The target was a BlaI/MecI/CopY family transcriptional regulator from Parvularcula. Its site combined helices bearing leucines and charged side chains, a small patch of strands, and loops including the N-terminus.

Target sequence: MQSDPSETELRLLKVLWPEGRLSAREIHDAAAVDTGWSFSTTRKTLERMEAKGLIAAEPLHGIKTFVPLRSKLDVVGGLVTRFARNVLDLDGPLPAAAFTGSRLLDEGEAEELEQLLRDLSEGEGDA

Starting nanobody sequence: DVQLQESGGGSVQAGGSLTLSCTASGLAVIWVTMGWYRQAPGKERELIATISFRGEIYYKDSVQGRFIITRDNTGDNTKSTVTLQMNRLKPEDTAVYYCNTYSILTSEYTWGQGTRVTVSS

The predicted pose of the binder on its target:
């Protein structure tokens, strides 16, 4: 998938979504505990994410910062829908139980995701 | 799969206003995020504004407060139109403006042909 985040890119999105806007250094510092990456690797990953339309770069007081362009729900909803369709050959949405225990989605977000997945399945059927 | 029709470009003096319009047609167009990019001569294409199928809006900081993106779905959900109202235009807003769509269903982009906007001093 050309526009889907890689596992690495998703890790950086998970850092960015709670904060809304961070510099490359801030993203790197938050992610480096788990990755061990050099700063150069983080910058290259951010460039790929920008090219994919996952984030936008914005200057703030002379420092380049990044904001997410796609919400957590839209990214996760798209990934789950395409996985169910293209990998599992499912005709319908994954059940809500599949998201139980997520550390990424709180209860309200899981409910919104479930509704989004249902809507996408119904819109697909109308087509 | 998605087809785009852009309109609304032209020339205006600094301080003026223009409205760009882009209509997406095709299957499942209500599930796309729509947006506007621009490209000035000799510069890279830059994102200006987006509006998701759920109504979530992003503006580039340099246009925040001057540009307004809105969206309307019609035709029994077979058409989606995005409008970019550009106010208080500056010469640096001169560019070719491109509409695009991003499909959550396919993870792919579709691009418009571009429409020229010229802002004179």
């Amino acid at each position: 998938m050309q526009s889907d985040p890689s596992e690495t890119e998703l890790r950086l999105l998970k850092v960015l979504w709670p904060e809304g806007r961070l510099s490359a250094r801030e993203i790197h510092d938050a992610a480096a505990v788990d990755t061990g990456w050099s700063f150069s690797t983080t910058r290259k990953t951010l460039e790929r994410m920008e090219a994919k339309g996952l984030i936008a770069a914005e200057p703030l007081h002379g420092i380049k910062t990044f904001v997410p362009l796609r919400s957590k729900l839209d990214v996760v909803g798209g990934l789950v829908t395409r996985f169910a369709r293209n990998v599992l050959d499912l005709d319908g949405p994954l059940p809500a139980a599949a998201f139980t225990g997520s550390r990424l989605l709180d209860e309200g977000e899981a409910e919104e995701l479930e509704q989004l997945l249902r809507d996408l399945s119904e819109g697909e059927g109308d087509a | 799969d998605v087809q785009l029709q852009e309109s609304g470009g032209g020339s205006v003096q600094a301080g003026g206003s223009l409205t760009l319009s882009c209509t997406a047609s095709g299957l499942a167009v209500i599930w796309v995020t729509m947006g506007w990019y621009r490209q000035a001569p000799g510069k890279e294409r830059e994102l200006i504004a987006t509006i998701s199928f759920r109504g979530e809006i992003y503006y580039k900081d340099s246009v925040q407060g001057r540009f307004i993106i809105t969206r309307d779905n019609t035709g029994d959900n077979t058409k989606s139109t995005v409008t970019l109202q550009m106010n208080r235009l500056k010469p640096e807003d001169t560019a070719v403006y491109y509409c695009n769509t991003y499909s959550i269903l396919t993870s792919e982009y579709t691009w418009g042909q571009g429409t020229r906007v010229t802002v004179s001093s």

Numbering is sequential along each chain, not by an antibody scheme. All structures, and every gain, loss or tie, were computed rather than measured. Each step edited the best binder so far, called the reference.

The first step, Arg54Lys + Glu56Gln + Tyr58Phe in CDR2, sharply decreased predicted affinity. In the starting design, Arg54 formed a salt bridge with target Asp74, Glu56 lay near that same acid, and Tyr58 hydrogen-bonded to target Glu58. The variant could not be placed reliably, and no single edit could be blamed.

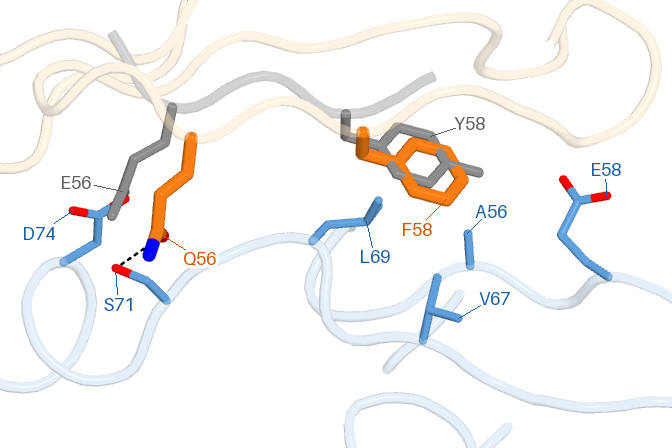
Tyr58Phe and Glu56Gln near target Glu58, Leu69 and Asp74, with old side chains gray, new ones orange and target residues blue. Only one of the repeated predictions is pictured each time, with dashes for its possible hydrogen bonds; the discussion ignores those that don't recur across predictions.

Glu56Pro outperformed the starting design in silico and became the reference. Proline only grazed target Pro68, so the benefit probably came from ending the repulsion with target Asp74 or from stiffening CDR2. The binder also shifted, bringing its Leu27 and Ala28 against target Gly123 and Leu120, respectively.

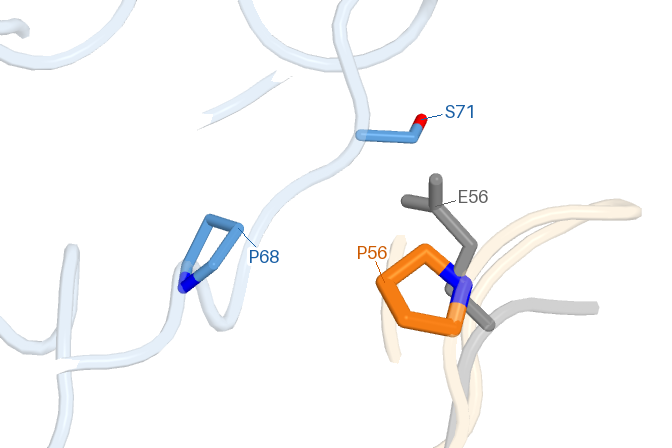
Glu56Pro beside target Pro68 and Ser71, with the old binder overlaid on the new pose.

With Tyr58Arg, predicted affinity decreased steeply. The tyrosine had lain across target Ala56, Glu58, Val67 and Leu69, whereas arginine reached only Val67. Despite the nearby acid, this largely nonpolar patch seemed to suit a flat ring better than a flexible cation.

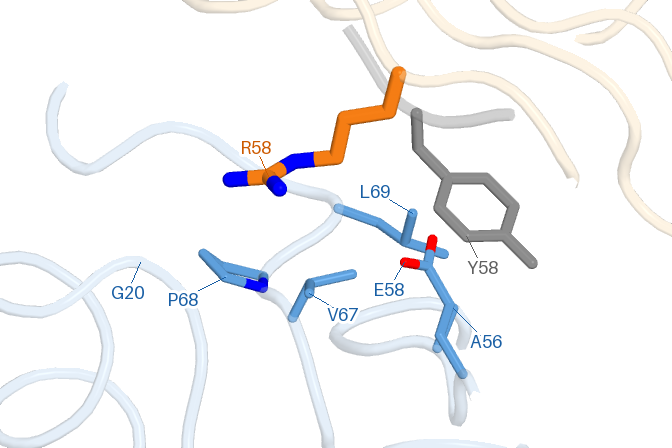
Tyr58Arg with target Ala56, Glu58, Val67 and Leu69.

Tyr58Phe alone underperformed the reference in silico by a wide margin. It removed the hydroxyl that bonded to target Glu58, but without a dependable model of the complex, the role of that lost bond remained uncertain.

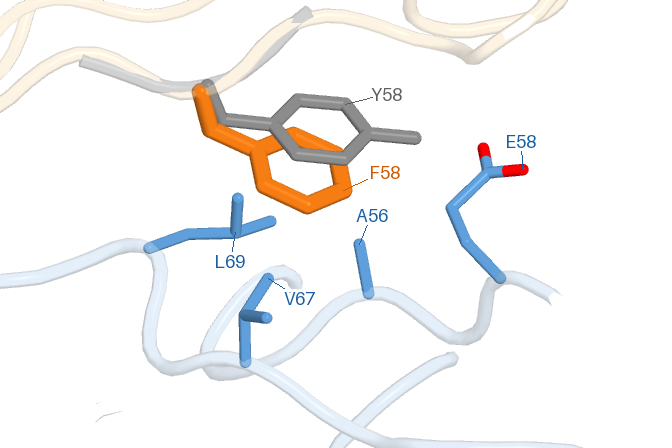
Tyr58Phe overlaid on the reference pose, near target Glu58, Val67 and Leu69.

Thr33Arg + Tyr102Gln + Ile104His, spanning CDR1 and CDR3, greatly decreased predicted affinity. Arg33 lost threonine's hydrogen bonds to target Asp74, and His104 gave up isoleucine's packing against target Gly77, Gly78 and Leu116. Either loss may have outweighed the new hydrogen bond from Gln102 to target Arg70.

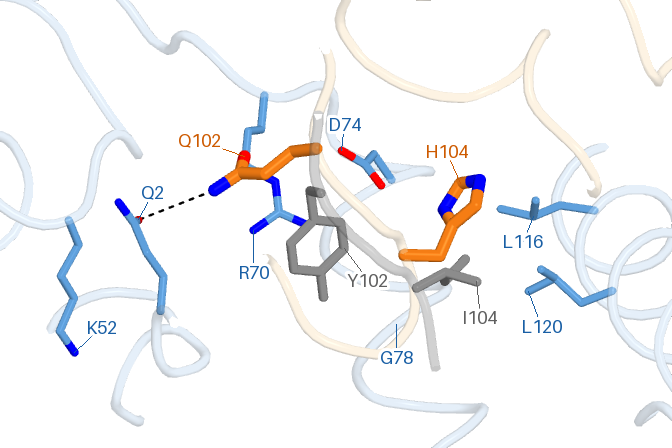
Ile104His and Tyr102Gln among target Arg70, Gly78, Leu116 and Leu120.

Next, Val32Tyr + Arg54Tyr + Ser103Gln, one edit in each CDR, underperformed in silico. Tyr32 reached target Leu120, while Gln103 found no stable partner. Arg54, which now paired with target Glu112, gave way to a tyrosine that hydrogen-bonded there instead. Losing the salt bridge was a plausible cost, though not isolated here.

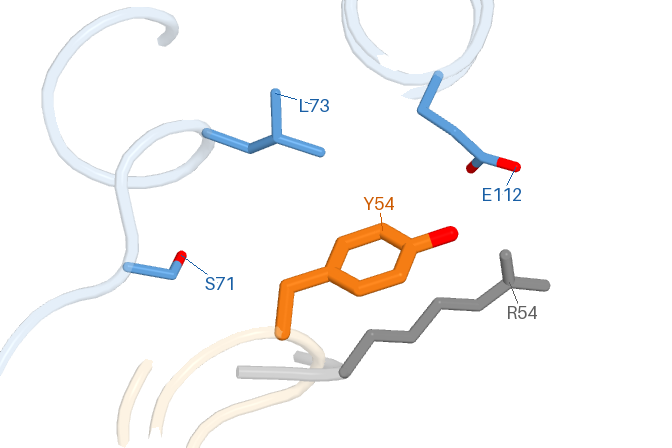
Arg54Tyr with target Ser71, Leu73 and Glu112.

Phe53Arg + Pro56Ser + Tyr102Lys brought a large decrease in predicted affinity. No trustworthy pose emerged to explain it. The edits removed the proline, replaced a ring resting on target Leu73 with a charge, and put a cation where tyrosine had met target Arg70, any of which could have hurt.

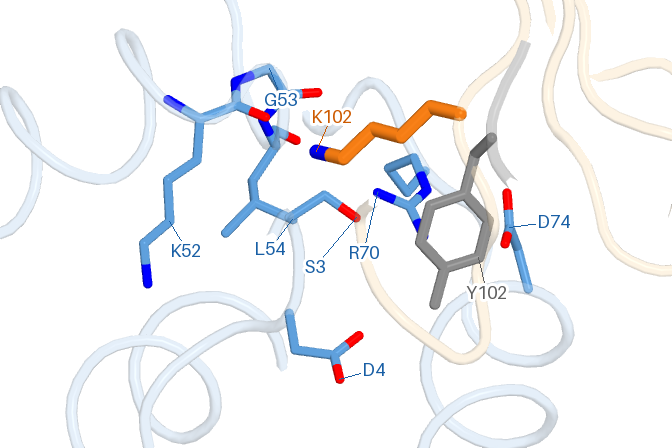
Tyr102Lys overlaid on the reference pose, near target Asp4, Lys52, Arg70 and Asp74.

Arg54Ala strongly underperformed in silico. Alanine could supply neither arginine's packing nor its salt bridge to target Glu112. Although the variant's placement was unresolved, this single edit suggested that the long, charged side chain mattered.

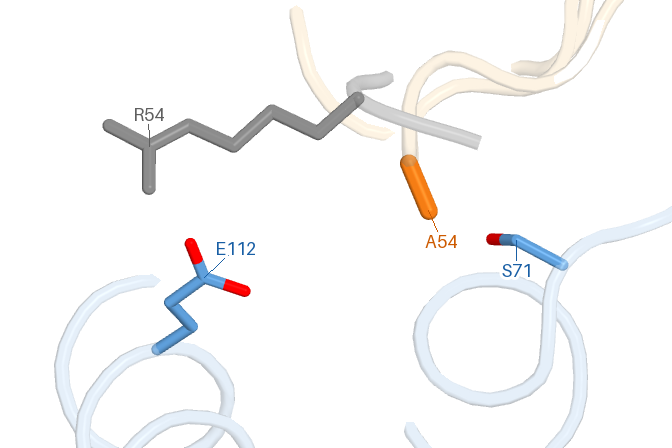
Arg54Ala overlaid on the reference pose, with target Ser71 and Glu112.

Ala28Val + Gly55Ile + Glu108Tyr increased predicted affinity, and all three edits were carried into the reference. In CDR1, Val28 touched target Asp119 as well as Leu120. In CDR2, Ile55 lay along target Leu69, Arg70 and Ser71, where glycine had offered almost nothing. In CDR3, Tyr108 covered target Met1 and Gln2, which glutamate had scarcely engaged. Broader packing probably helped, but the credit could not be divided.

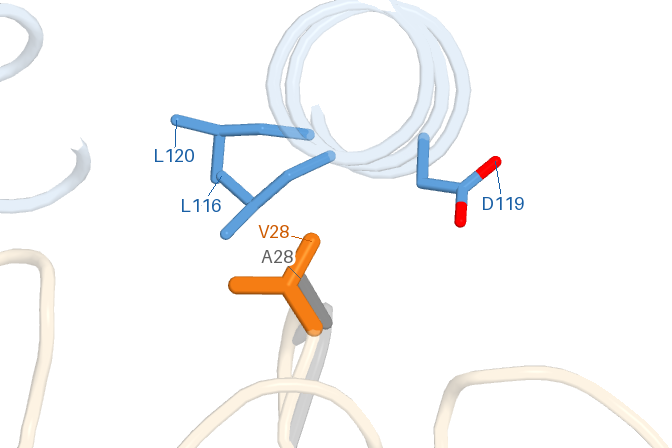
Ala28Val beside target Leu116, Asp119 and Leu120.

The CDR3 edits Ile104Leu + Thr106Ala + Tyr109His underperformed this new reference in silico. Leu104 left target Gly78 and Leu116 for Val75, and His109 traded hydrogen bonds to the backbone of target Lys52 and Gly53 for one to Gln2. Binder position 106 contributed little contact either way. The pose shifted and some CDR1 contacts disappeared, suggesting that the disturbance spread beyond the edited loop.

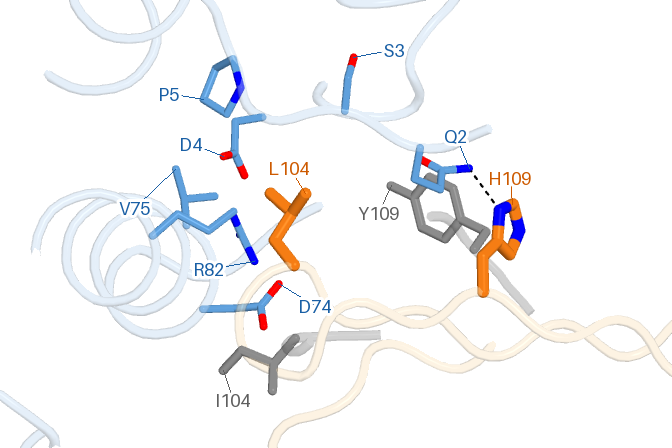
Ile104Leu and Tyr109His with target Gln2, Asp74, Val75 and Arg82.

After Leu27Gly + Ile104Asp + Tyr108Phe, predicted affinity decreased. Gly27 surrendered leucine's hold on target Leu120, Gly123 and Glu124, and Phe108 came away from the target's N-terminus. In a shifted pose, Asp104 gained a salt bridge to target Arg70 but sat close to target Asp74, where repulsion may have offset the attraction.

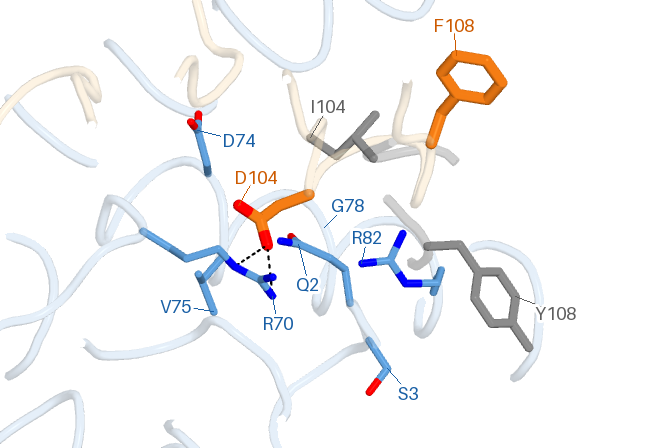
Ile104Asp and Tyr108Phe with target Gln2, Arg70, Asp74 and Arg82.

Val28Trp underperformed the reference in silico. Tryptophan met the same target residues as valine, Asp119 and Leu120, while the binder's Trp31 lost its contact with target Gln115 and its hydrogen bond to Asp119. The extra bulk apparently unsettled a neighbor without finding new partners.

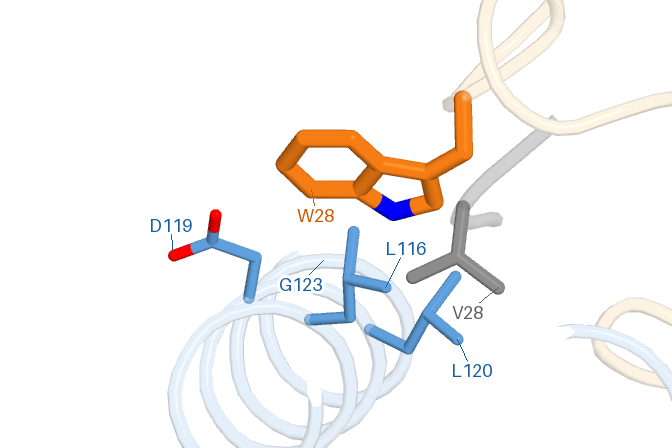
Val28Trp near target Leu116, Asp119, Leu120 and Gly123.

Tyr58Phe, now made on the updated reference, left predicted affinity essentially unchanged. The ring kept its packing across target Ala56, Glu58, Val67 and Leu69, losing only the hydrogen bond. The hydroxyl thus looked dispensable here, although the same edit had been very costly earlier. Perhaps the packing added since then made its loss tolerable. The reference kept tyrosine.

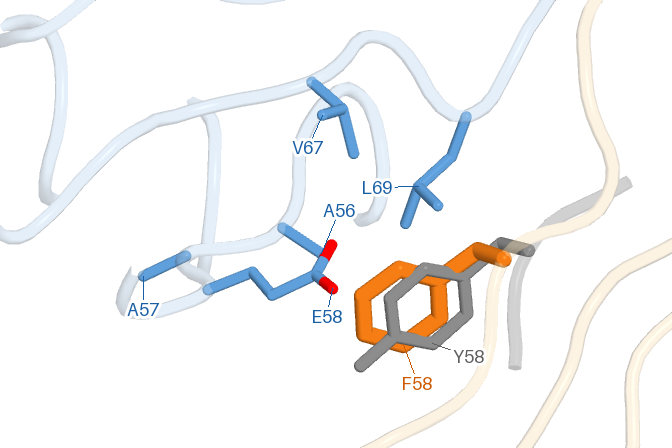
Tyr58Phe with target Ala56, Glu58, Val67 and Leu69.

Val28Tyr + Trp31Phe + Tyr59Lys heavily underperformed in silico. Trp31 had rested on target Leu73, Gln115 and Leu116 and hydrogen-bonded to Asp119, which a phenylalanine side chain cannot do, while Tyr59 had only brushed target Glu58. Losing the indole or crowding binder position 28 might explain the result, but there was no credible pose to check.

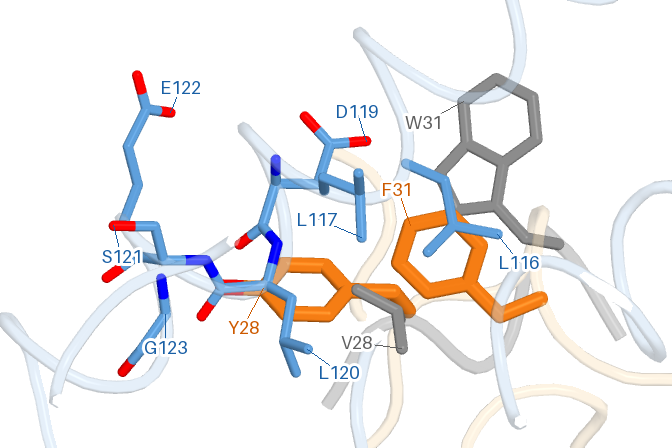
Trp31Phe and Val28Tyr overlaid on the reference pose, near target Leu116, Asp119 and Leu120.

Leu27Met + Ile104Gly + Tyr108Glu decreased predicted affinity. Met27 touched only target Gly123, Gly104 made backbone hydrogen bonds to target Asp74 and Arg82 but had no side chain to pack, and Glu108 made no lasting contact. Reduced packing at all three positions was a likely cause.

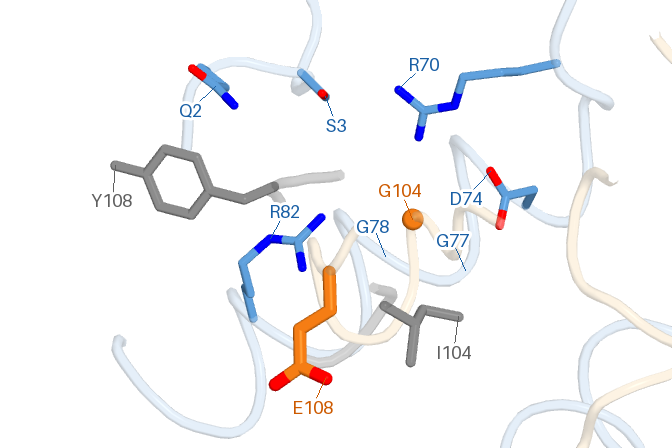
Ile104Gly and Tyr108Glu with target Gln2, Asp74, Gly78 and Arg82.

Ser107Gly in CDR3 roughly matched the reference in silico and was not kept. Glycine lost a contact with target Arg82 but preserved the hydrogen bonds to target Ser3, suggesting that this position worked mainly through its backbone.

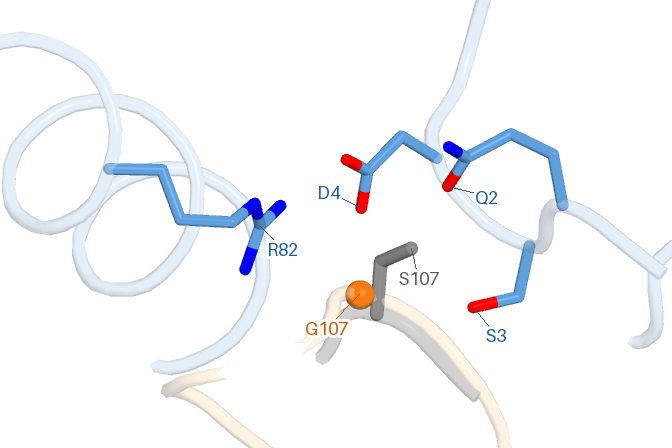
Ser107Gly beside target Gln2, Ser3, Asp4 and Arg82.

The best design overall carried Ala28Val + Gly55Ile + Glu56Pro + Glu108Tyr. It far outperformed the starting nanobody in silico, and its interface was predicted with moderate confidence.

Final sequence: DVQLQESGGGSVQAGGSLTLSCTASGLVVIWVTMGWYRQAPGKERELIATISFRIPIYYKDSVQGRFIITRDNTGDNTKSTVTLQMNRLKPEDTAVYYCNTYSILTSYYTWGQGTRVTVSS

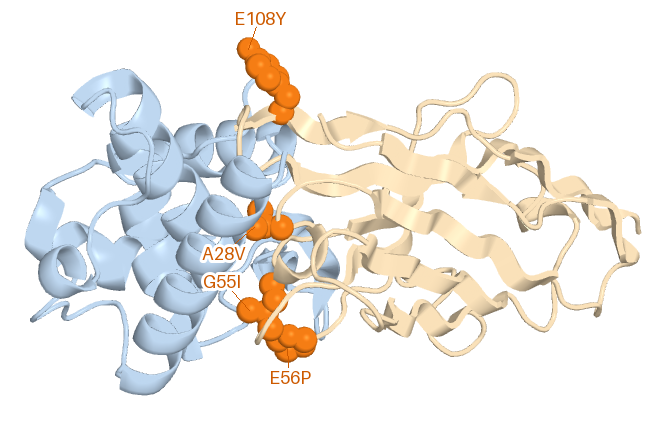
The final complex, with the target pale blue, the binder pale orange and side chains that differ from the start as orange spheres.

Taken together, the predictions favored a binder that packed broadly against this target and respected its acidic residues. The clearest evidence, from single edits, pointed to CDR2: arginine at 54 facing target Glu109 and Glu112, proline rather than glutamate at 56, and an aromatic ring at 58 over the target's strands, with tyrosine the safer choice. Grouped edits gave softer support to Leu27, a modestly sized Val28 and Trp31 along the target's C-terminal helix, Thr33 bonding to target Asp74, Ile55 on the loop around target Arg70, and Ile104 against target Gly78 and Leu116. They likewise favored Tyr108 and Tyr109 near the target's N-terminus, where binder position 107 seemed to need only its backbone. The predictions argued against acids near target Asp74, bulky rings at binder position 28, arginine at 58, and trimming away the side chains at 54 or, less certainly, 27 and 104.